# Nanobody mutations against a poly(3-hydroxybutyrate) depolymerase

The target was a bacterial poly(3-hydroxybutyrate) depolymerase, with the sequence: MLLRFPVVLICAGMALPAWAGMPCGGDTACMVEGGDYRIEMPGDGDVRGAYVFFHGYKGSAELQMRQHRDLVETTLAHHLAFVAVDGVDGSWSVPNAPSKDRDEFRFVSNVLDDLKDRYDFGAQNTVIGGFSLGASMAYYATCRMGNRVDAMVTFSGVFWDPLPAPSDCVAEQPTAIHFHGRADRTFPLNGRAIGKSYHQGDVFRSVAVLREAAKCDITAGRKIVIDGIECDDVSGCQRGNNVLCIHDGGHEARANLLDAGLREVGFPE

The starting nanobody, numbered sequentially along its chain, was: QVQLQESGGGLVQAGGSLRLSCAASGSLPDNNFMTWYRQAPGKQREWVATMYKGDVAKYASSVEGRFTLSRDNAKNTVYLQMNSLKPEDTAVYYCNLKNRYDDYWGQGTQVTVSS

Modelled complex:
């Protein structure tokens, strides 16, 4: 079906901001309303899509691209652009978490629009993900906008309490793979209190929200092995499968798990 | 089926210019990326430049500043303007169109830069 968004620009059809459409990439941030992202392409020109990554608390897009190269290089080896999205002061203003600095849903929508408009990265070739609080951002974005991406690959973070209702999420959820360490003490499997007013969500219940929203057949669950890790794969969903992988490590996003996750969701090297 | 037809190659003296064209025909896939590669005798094929949607272009460092991509969407044609040509640019230039699943190649066009 041809795109019904030939005029997403009509819905935003007022004059574009002065920075819109300006060249970007490499050391130059790509600006959208509400913030920016950085992007790096595979150097051999073999680009098939993008991995859109939300950094952890106190991170940044600049730091991700400059210093945390293992995830970047892994992504590029899978013929995907690495898109590092930038938080506000190192944080994401997701529901029920401390930061209240930005309308993250509007901002992420603007990022996805810009990637579609510049590079034609859209629902058929965009993978979304993140680490820690950035994985929480990916979870909330996918809940609300999962029909706009092809897959989700996340590490060590999920929803915050109270969890969204399944009806808050679109039914057309992508294939999702979540990796979490049973020894994670920063974002434990059962969640934890953060200060007096906030509580991280339970991993199993968070995954269940997305599975229920997607109308998955939870009786059709099976065990599969990804990179030596026994994972719970639930299928029979309206669109994609939902996979939960619990490893023996802690609070981390490992390149070998990203490698396996990207392959599993249909982006081999 | 997608067919790609390169044209515009030839012999030129160092410092000269050529414009290559890649015309695409047939059923073009969604989410496609028009790319130029080149291959000199005895060498591996190397990436030259990619045209993305929205007239976003990326270039290999060896050609940046000298080569410019442009596009005519009405003709489904991408152009590679090659200026300040060097003998090292001598190669067969291939047009390539790829998406997530598919990879299409033209037959190539020879560019020869004499010193």
């Amino acid at each position: 079906m041809l795109l019904r968004f030939p005029v997403v620009l009509i819905c935003a059809g007022m004059a574009l901001p002065a920075w819109a459409g300006m060249p970007c990439g490499g050391d130059t941030a790509c600006m959208v309303e509400g913030g920016d992202y950085r992007i790096e392409m595979p150097g051999d020109g073999d680009v098939r899509g993008a991995y859109v990554f939300f950094h952890g608390y106190k991170g940044s897009a600049e730091l991700q691209m400059r210093q945390h190269r293992d995830l970047v290089e892994t992504t590029l080896a899978h013929h995907l652009a690495f898109v590092a999205v930038d938080g506000v002061d190192g944080s994401w203003s997701v529901p029920n978490a401390p930061s209240k600095d930005r309308d993250e849903f509007r901002f992420v929508s603007n990022v996805l629009d810009d990637l579609k408009d510049r590079y034609d990265f859209g629902a058929q070739n965009t993978v979304i993900g993140g680490f820690s609080l950035g994985a929480s951002m990916a979870y909330y974005a996918t809940c609300r906008m999962g029909n706009r991406v092809d897959a989700m690959v996340t590490f060590s973070g999920v929803f915050w309490d109270p969890l969204p209702a399944p009806s808050d999420c679109v039914a057309e959820q992508p294939t999702a793979i979540h990796f979490h360490g049973r020894a994670d003490r920063t974002f434990p499997l059962n969640g934890r209190a953060i200060g007096k007013s906030y509580h991280q969500g339970d991993v199993f219940r968070s995954v269940a929200v997305l599975r229920e929203a997607a109308k998955c057949d939870i009786t059709a669950g099976r065990k599969i092995v990804i990179d030596g890790i026994e994972c719970d794969d639930v299928s029979g969903c309206q669109r994609g499968n939902n996979v939960l992988c619990i490893h023996d490590g802690g609070h981390e996003a490992r390149a070998n798990l990203l490698d396996a996750g990207l392959r599993e969701v249909g982006f081999p090297e | 089926q997608v067919q790609l037809q390169e044209s515009g190659g030839g012999l030129v003296q160092a410092g000269g210019s050529l414009r290559l064209s890649c015309a695409a025909s047939g059923s073009l896939p969604d989410n496609n990326f028009m790319t130029w590669y080149r291959q000199a005798p005895g060498k591996q094929r190397e990436w030259v430049a990619t045209m993305y949607k929205g007239d976003v272009a990326k270039y290999a460092s060896s050609v940046e500043g000298r080569f410019t991509l442009s596009r005519d969407n009405a003709k489904n044609t991408v152009y590679l303007q090659m200026n300040s040509l060097k003998p090292e640019d001598t190669a067969v230039y291939y047009c390539n169109l790829k998406n997530r699943y598919d990879d299409y190649w033209g037959q190539g066009t020879q560019v020869t830069v004499s010193s």

All structures and outcomes here are computed predictions, and real binding may differ.

## CDR1 and CDR2

The first design combined T50I and Y52H in the nanobody's CDR2 and was expected to be a much weaker binder than the start. T50 had only grazed target G45, whereas Y52 had rested against target M41, V47 and Y119. The mutant could not be placed reliably on the target. A smaller, more polar histidine may suit that greasy patch poorly, although T50I could share the blame.

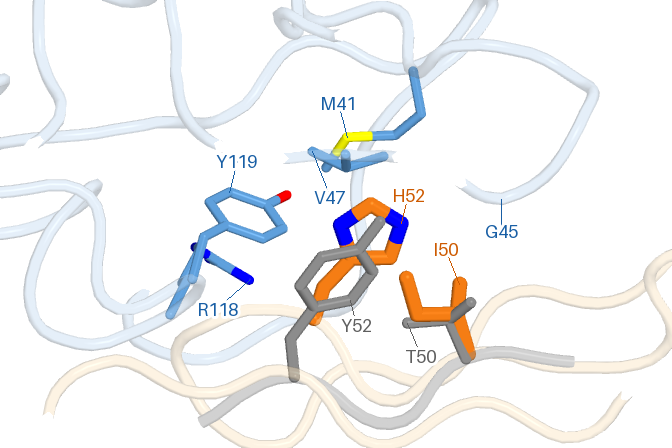
Y52H and T50I overlaid on the earlier pose near target M41, G45, V47 and Y119, with old side chains gray, new ones orange and target residues blue. Dashes in these pictures mark polar contacts in a single prediction; some don't hold up in repeat predictions, and the text doesn't count them.

With F33L in CDR1 and Y52M in CDR2, the nanobody was expected to bind far more weakly. F33 had lain against target V47, R48 and F121, adjoining the patch covered by Y52. No dependable complex emerged. Leucine and methionine are both hydrophobic, so the result suggested that flat aromatic shape mattered at one or both positions.

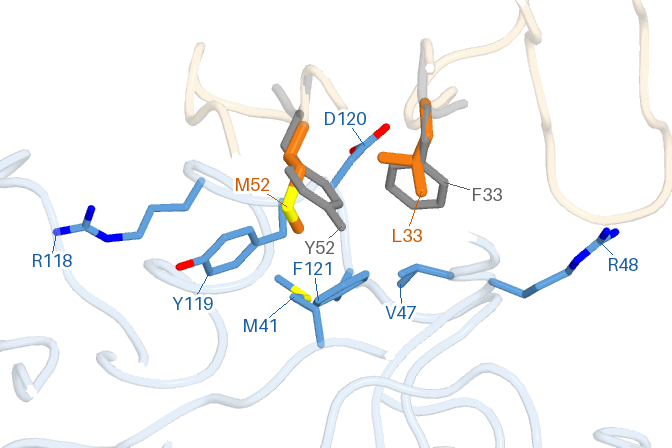
F33L and Y52M overlaid on the earlier pose, with target M41, V47, R48, Y119 and F121.

Pairing N32R in CDR1 with V56P in CDR2 also gave a much weaker expected binder. N32 had scarcely reached target D120, and V56 had leaned on R118 and Y119 at the end of a target helix. The new binding mode was uncertain. Arginine might seem a natural partner for D120, but its bulk, or proline's constraint on the backbone, may have distorted the loops.

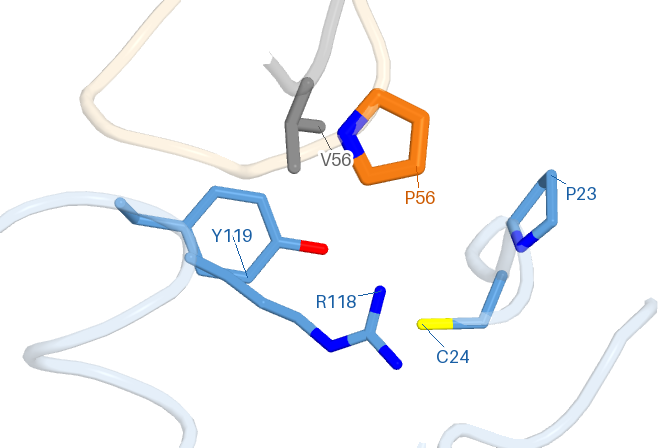
V56P overlaid on the earlier pose, beside target P23, C24, R118 and Y119.

## CDR3 and the loops facing it

The design carrying N99S and D103T, both in CDR3, was expected to be a far weaker binder. Both original residues had held target R48, N99 through a backbone hydrogen bond and D103 through a salt bridge. The mutant's placement was unresolved. Serine can offer the same backbone bond, but threonine has no negative charge, making the loss of D103 the simpler explanation.

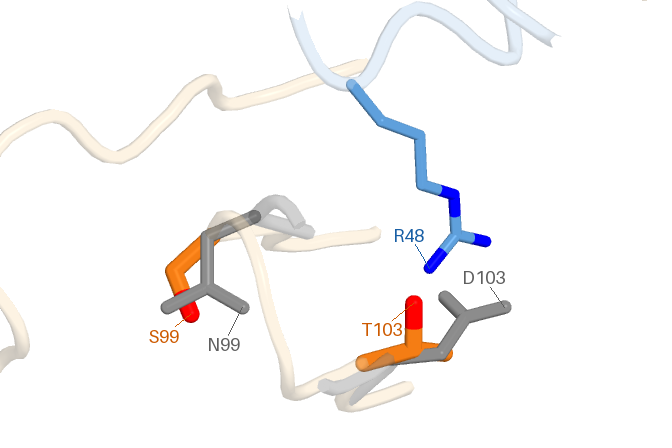
N99S and D103T overlaid on the earlier pose, next to target R48.

T35S in CDR1, together with D103Y, produced a weaker expected binder. T35 had made only glancing contact with target G45, and serine merely removes a methyl group. Tyrosine, however, cannot reproduce the charge pairing between D103 and target R48. That was the likelier cause, though the prediction offered no trustworthy pose to confirm it.

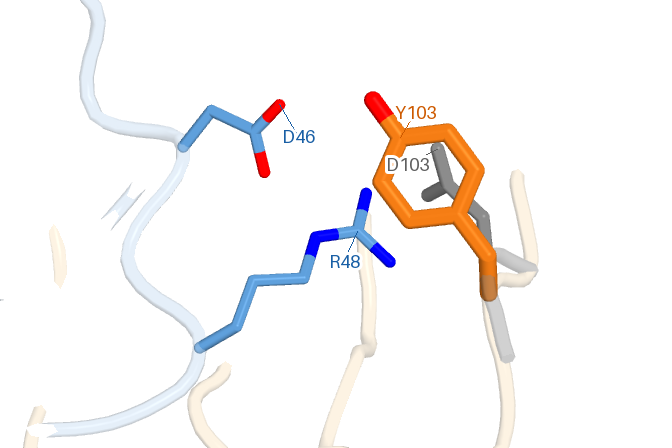
D103Y overlaid on the earlier pose, near target D46 and R48.

Next came R100K and Y101F in CDR3, and this design was expected to be a much stronger binder. R100 had formed a salt bridge with target D150, pressed against F267 and hydrogen bonded to the backbone of Q124, V265 and G266. K100 kept the salt bridge and the packing but gave up those hydrogen bonds. Y101 had brushed target R48, while F101 brushed both R48 and G266.

Nearby, the backbone of nanobody D102 gained a hydrogen bond to target R48. The loop may have settled more favorably, but these modest contact changes did not fully explain so large a gain. This design became the current lead, and both mutations were carried forward.

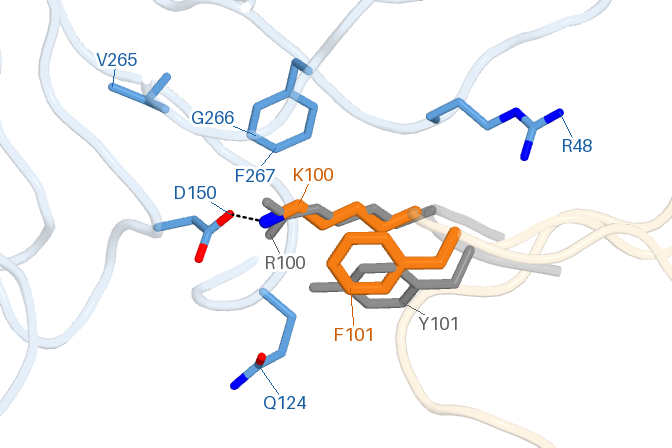
R100K and Y101F among target R48, Q124, D150, V265, G266 and F267.

Adding T35N and N99P to the current lead made it a much weaker binder in the prediction. T35 had been marginal against target G45, while the backbone of N99 had bonded to target R48. No credible pose was found. Proline lacks a backbone NH and restricts loop shape, so it may have upset that bond, although T35N could also have contributed.

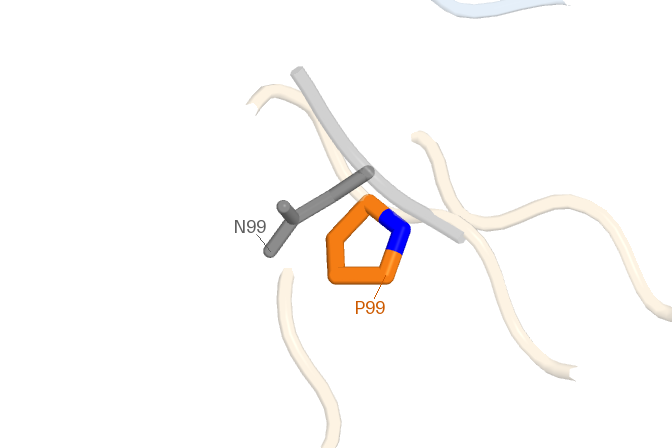
N99P overlaid on the earlier pose, with no target residue close enough to be drawn.

## The helix end and the neighboring loops

G54Y in CDR2 and D103N in CDR3 yielded a design expected to be a far weaker binder. G54 had made backbone-to-backbone hydrogen bonds with target D117 and R118, a close approach that may leave little room for a ring. Asparagine preserves the size of D103 but removes the charge that paired with target R48. The complex was poorly defined, and either change could have been responsible.

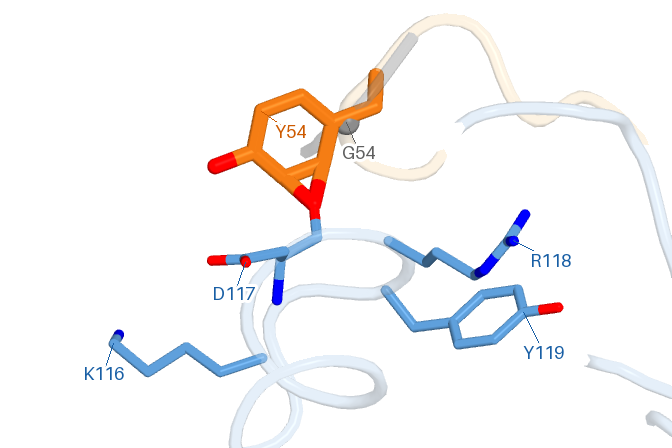
G54Y beside target K116, D117, R118 and Y119.

A much weaker binder was likewise expected from G54E with the CDR3 mutation K98Y. K98 had lain against target D46 and R48, close to the like charge of the latter. Tyrosine would remove that repulsion, but also any attraction to D46, while glutamate at position 54 would put a negative charge near target D117. Without a reliable pose, these explanations remained tentative.

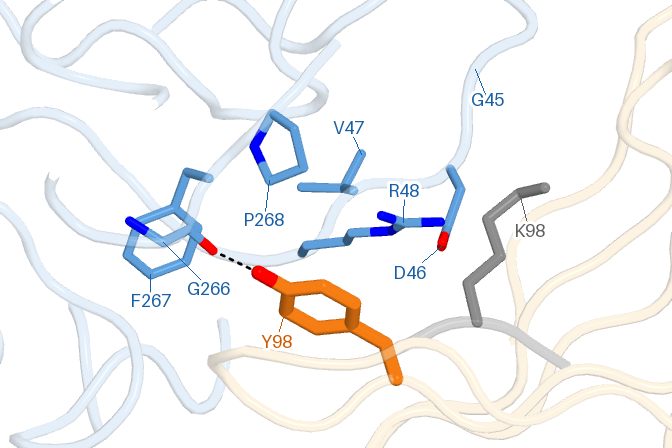
K98Y near target D46, V47, R48 and F267.

The CDR2 pair Y52F and K58N gave a design expected to be a stronger binder. In the current lead, Y52 had contacted target M41 and Y119. F52 kept both and also reached V47, although nanobody F33 lost its own contact with V47. N58 gave up the hydrogen bond from K58 to the backbone of target C24 and only skimmed M41.

Removing the hydroxyl while keeping the ring plausibly suited the hydrophobic patch, though this design alone could not separate the two mutations. It became the current lead, retaining K100 and F101.

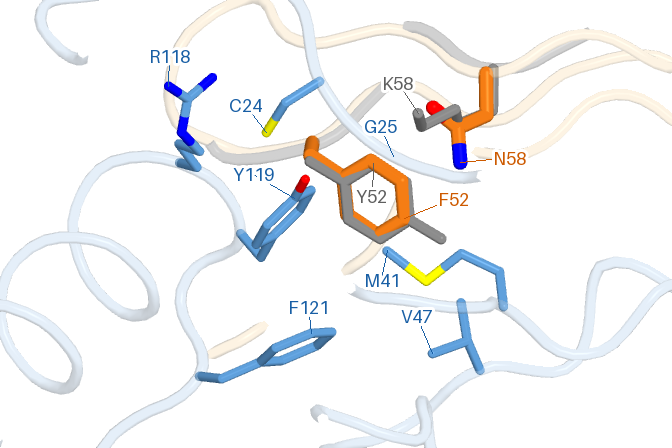
Y52F and K58N with target C24, M41, V47, Y119 and F121.

When the reversion F52Y was combined with D103Y, the result was expected to be a much weaker binder. F52 had covered target M41, V47 and Y119, and D103 had paired with target R48. The mutant had no well-defined pose. Because tyrosine at position 52 had been compatible with earlier complexes, suspicion fell mainly on losing the D103 salt bridge.

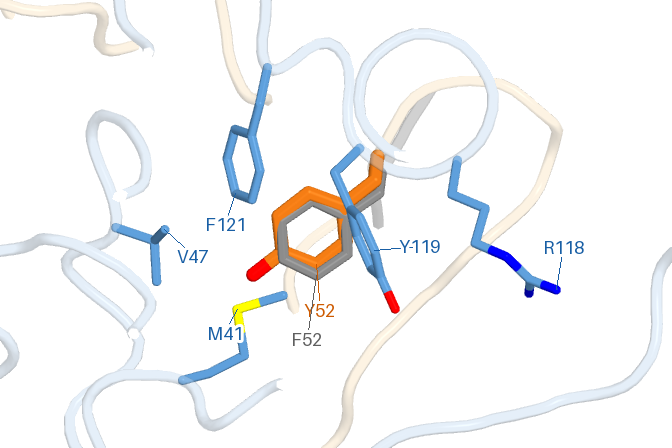
F52Y near target M41, V47, Y119 and F121.

F52W with G54D was expected to make a far weaker binder. W52 kept the contacts with target M41, V47 and Y119 and extended to F121. D54, however, lost glycine's backbone bonds to target D117 and R118 and made only slight contact with D117. The salt bridge from nanobody K53 to target D120 also disappeared, as did the bond from nanobody D102 to target R48.

Broader aromatic contact was therefore not enough. The larger ring, the acid near D117, or both may have pushed the nanobody out of position.

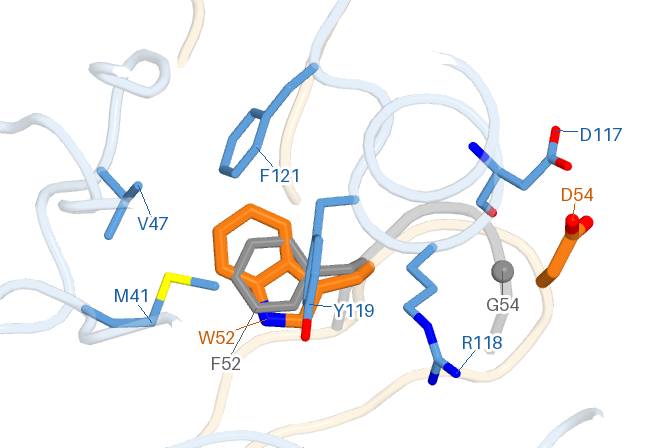
F52W and G54D with target M41, V47, D117, R118, Y119 and F121.

The design bearing T35P and T50K was expected to be a much weaker binder too. Both threonines had sat at the fringe of target G45, so their contacts explained little, and the mutant's position was uncertain. Proline may have disturbed the nanobody's strand, or lysine may have introduced a long, charged side chain where space was tight.

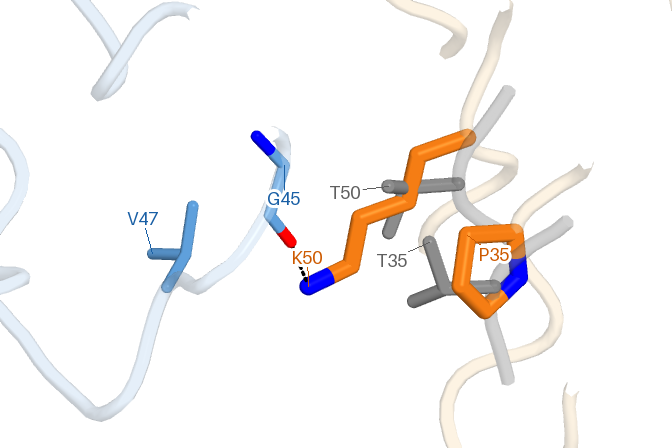
T35P and T50K near target G45 and V47.

## Around target C24, D117 and D150

With the reversions N58K and K100R, the nanobody was expected to be about as strong a binder as the current lead, which stayed in place. K58 traded a faint contact with target M41 for its former hydrogen bond to the C24 backbone. R100 kept the contacts with target D150 and F267 and recovered its bonds to Q124, V265 and G266.

Those extra hydrogen bonds brought no clear predicted benefit. This design differed from the start only by Y52F and Y101F, suggesting that those mutations together carried most of the improvement.

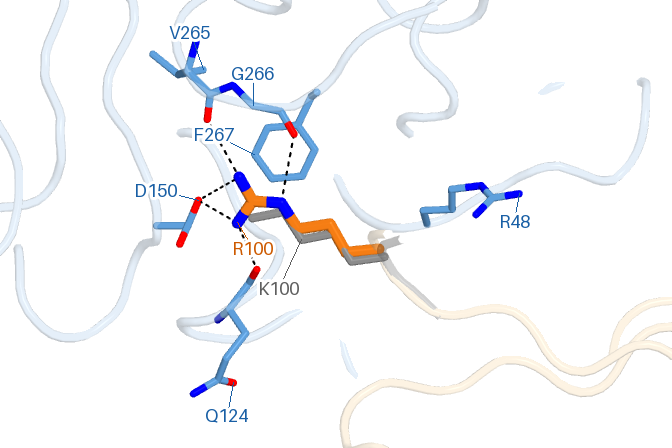
K100R with target Q124, D150, V265, G266 and F267.

Combining G54Y with K100W led to a much weaker expected binder. G54 had bonded to the backbone of target D117 and R118, while K100 had paired with target D150 and rested on F267. No convincing complex was predicted. Tryptophan cannot form that salt bridge, and tyrosine may have crowded the helix end, so neither mutation could be singled out.

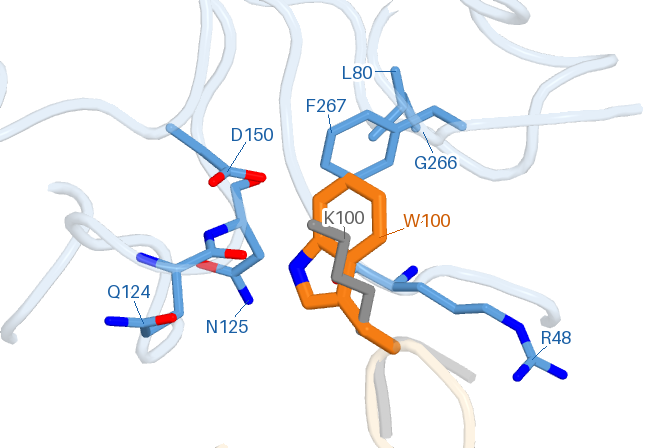
K100W overlaid on the earlier pose, near target R48, Q124, D150 and F267.

## What the target favors

The best design overall carried Y52F, K58N, R100K and Y101F. It was expected to be a much stronger binder than the start, and its interface was predicted with confidence.

Its sequence was: QVQLQESGGGLVQAGGSLRLSCAASGSLPDNNFMTWYRQAPGKQREWVATMFKGDVANYASSVEGRFTLSRDNAKNTVYLQMNSLKPEDTAVYYCNLKNKFDDYWGQGTQVTVSS

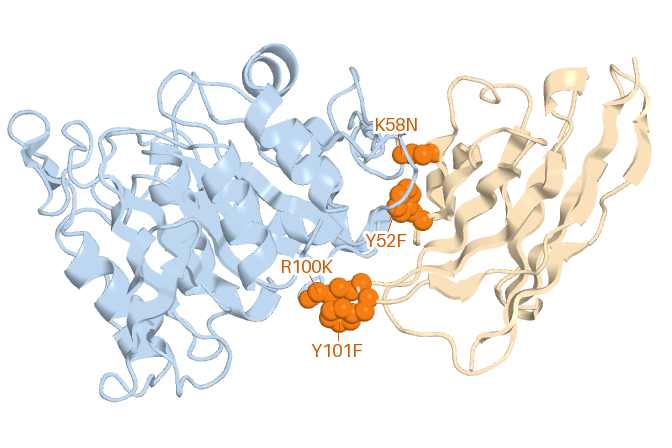
The final complex, with the target pale blue, the nanobody pale orange and side chains that differ from the start shown as orange spheres.

The predictions favored aromatic rings at nanobody positions 33 and 52, covering target R48 and F121 and the M41, V47 and Y119 patch, respectively. Phenylalanine appeared best at 52 and was also favored at 101. Position 100 suited either lysine or arginine opposite target D150, and 58 accepted asparagine or lysine.

They also favored keeping G54 against the helix backbone and D103 opposite target R48, which nanobody K98, N99 and D102 contacted as well. Nanobody N31 and K53 held target D120, while framework Y37 and W47 met the target loop at D44 and G45. N31, Y37, W47 and K53 were never varied, so their side-chain preferences remained untested.

The changes to avoid, judging from paired mutations, were any side chain at 54, loss of charge at 103, a bulky neutral residue at 98 or 100, histidine, methionine or tryptophan at 52, isoleucine or lysine at 50, and proline at 35, 56 or 99. Overall, the predictions favored small refinements that preserved the salt bridges and close backbone contacts.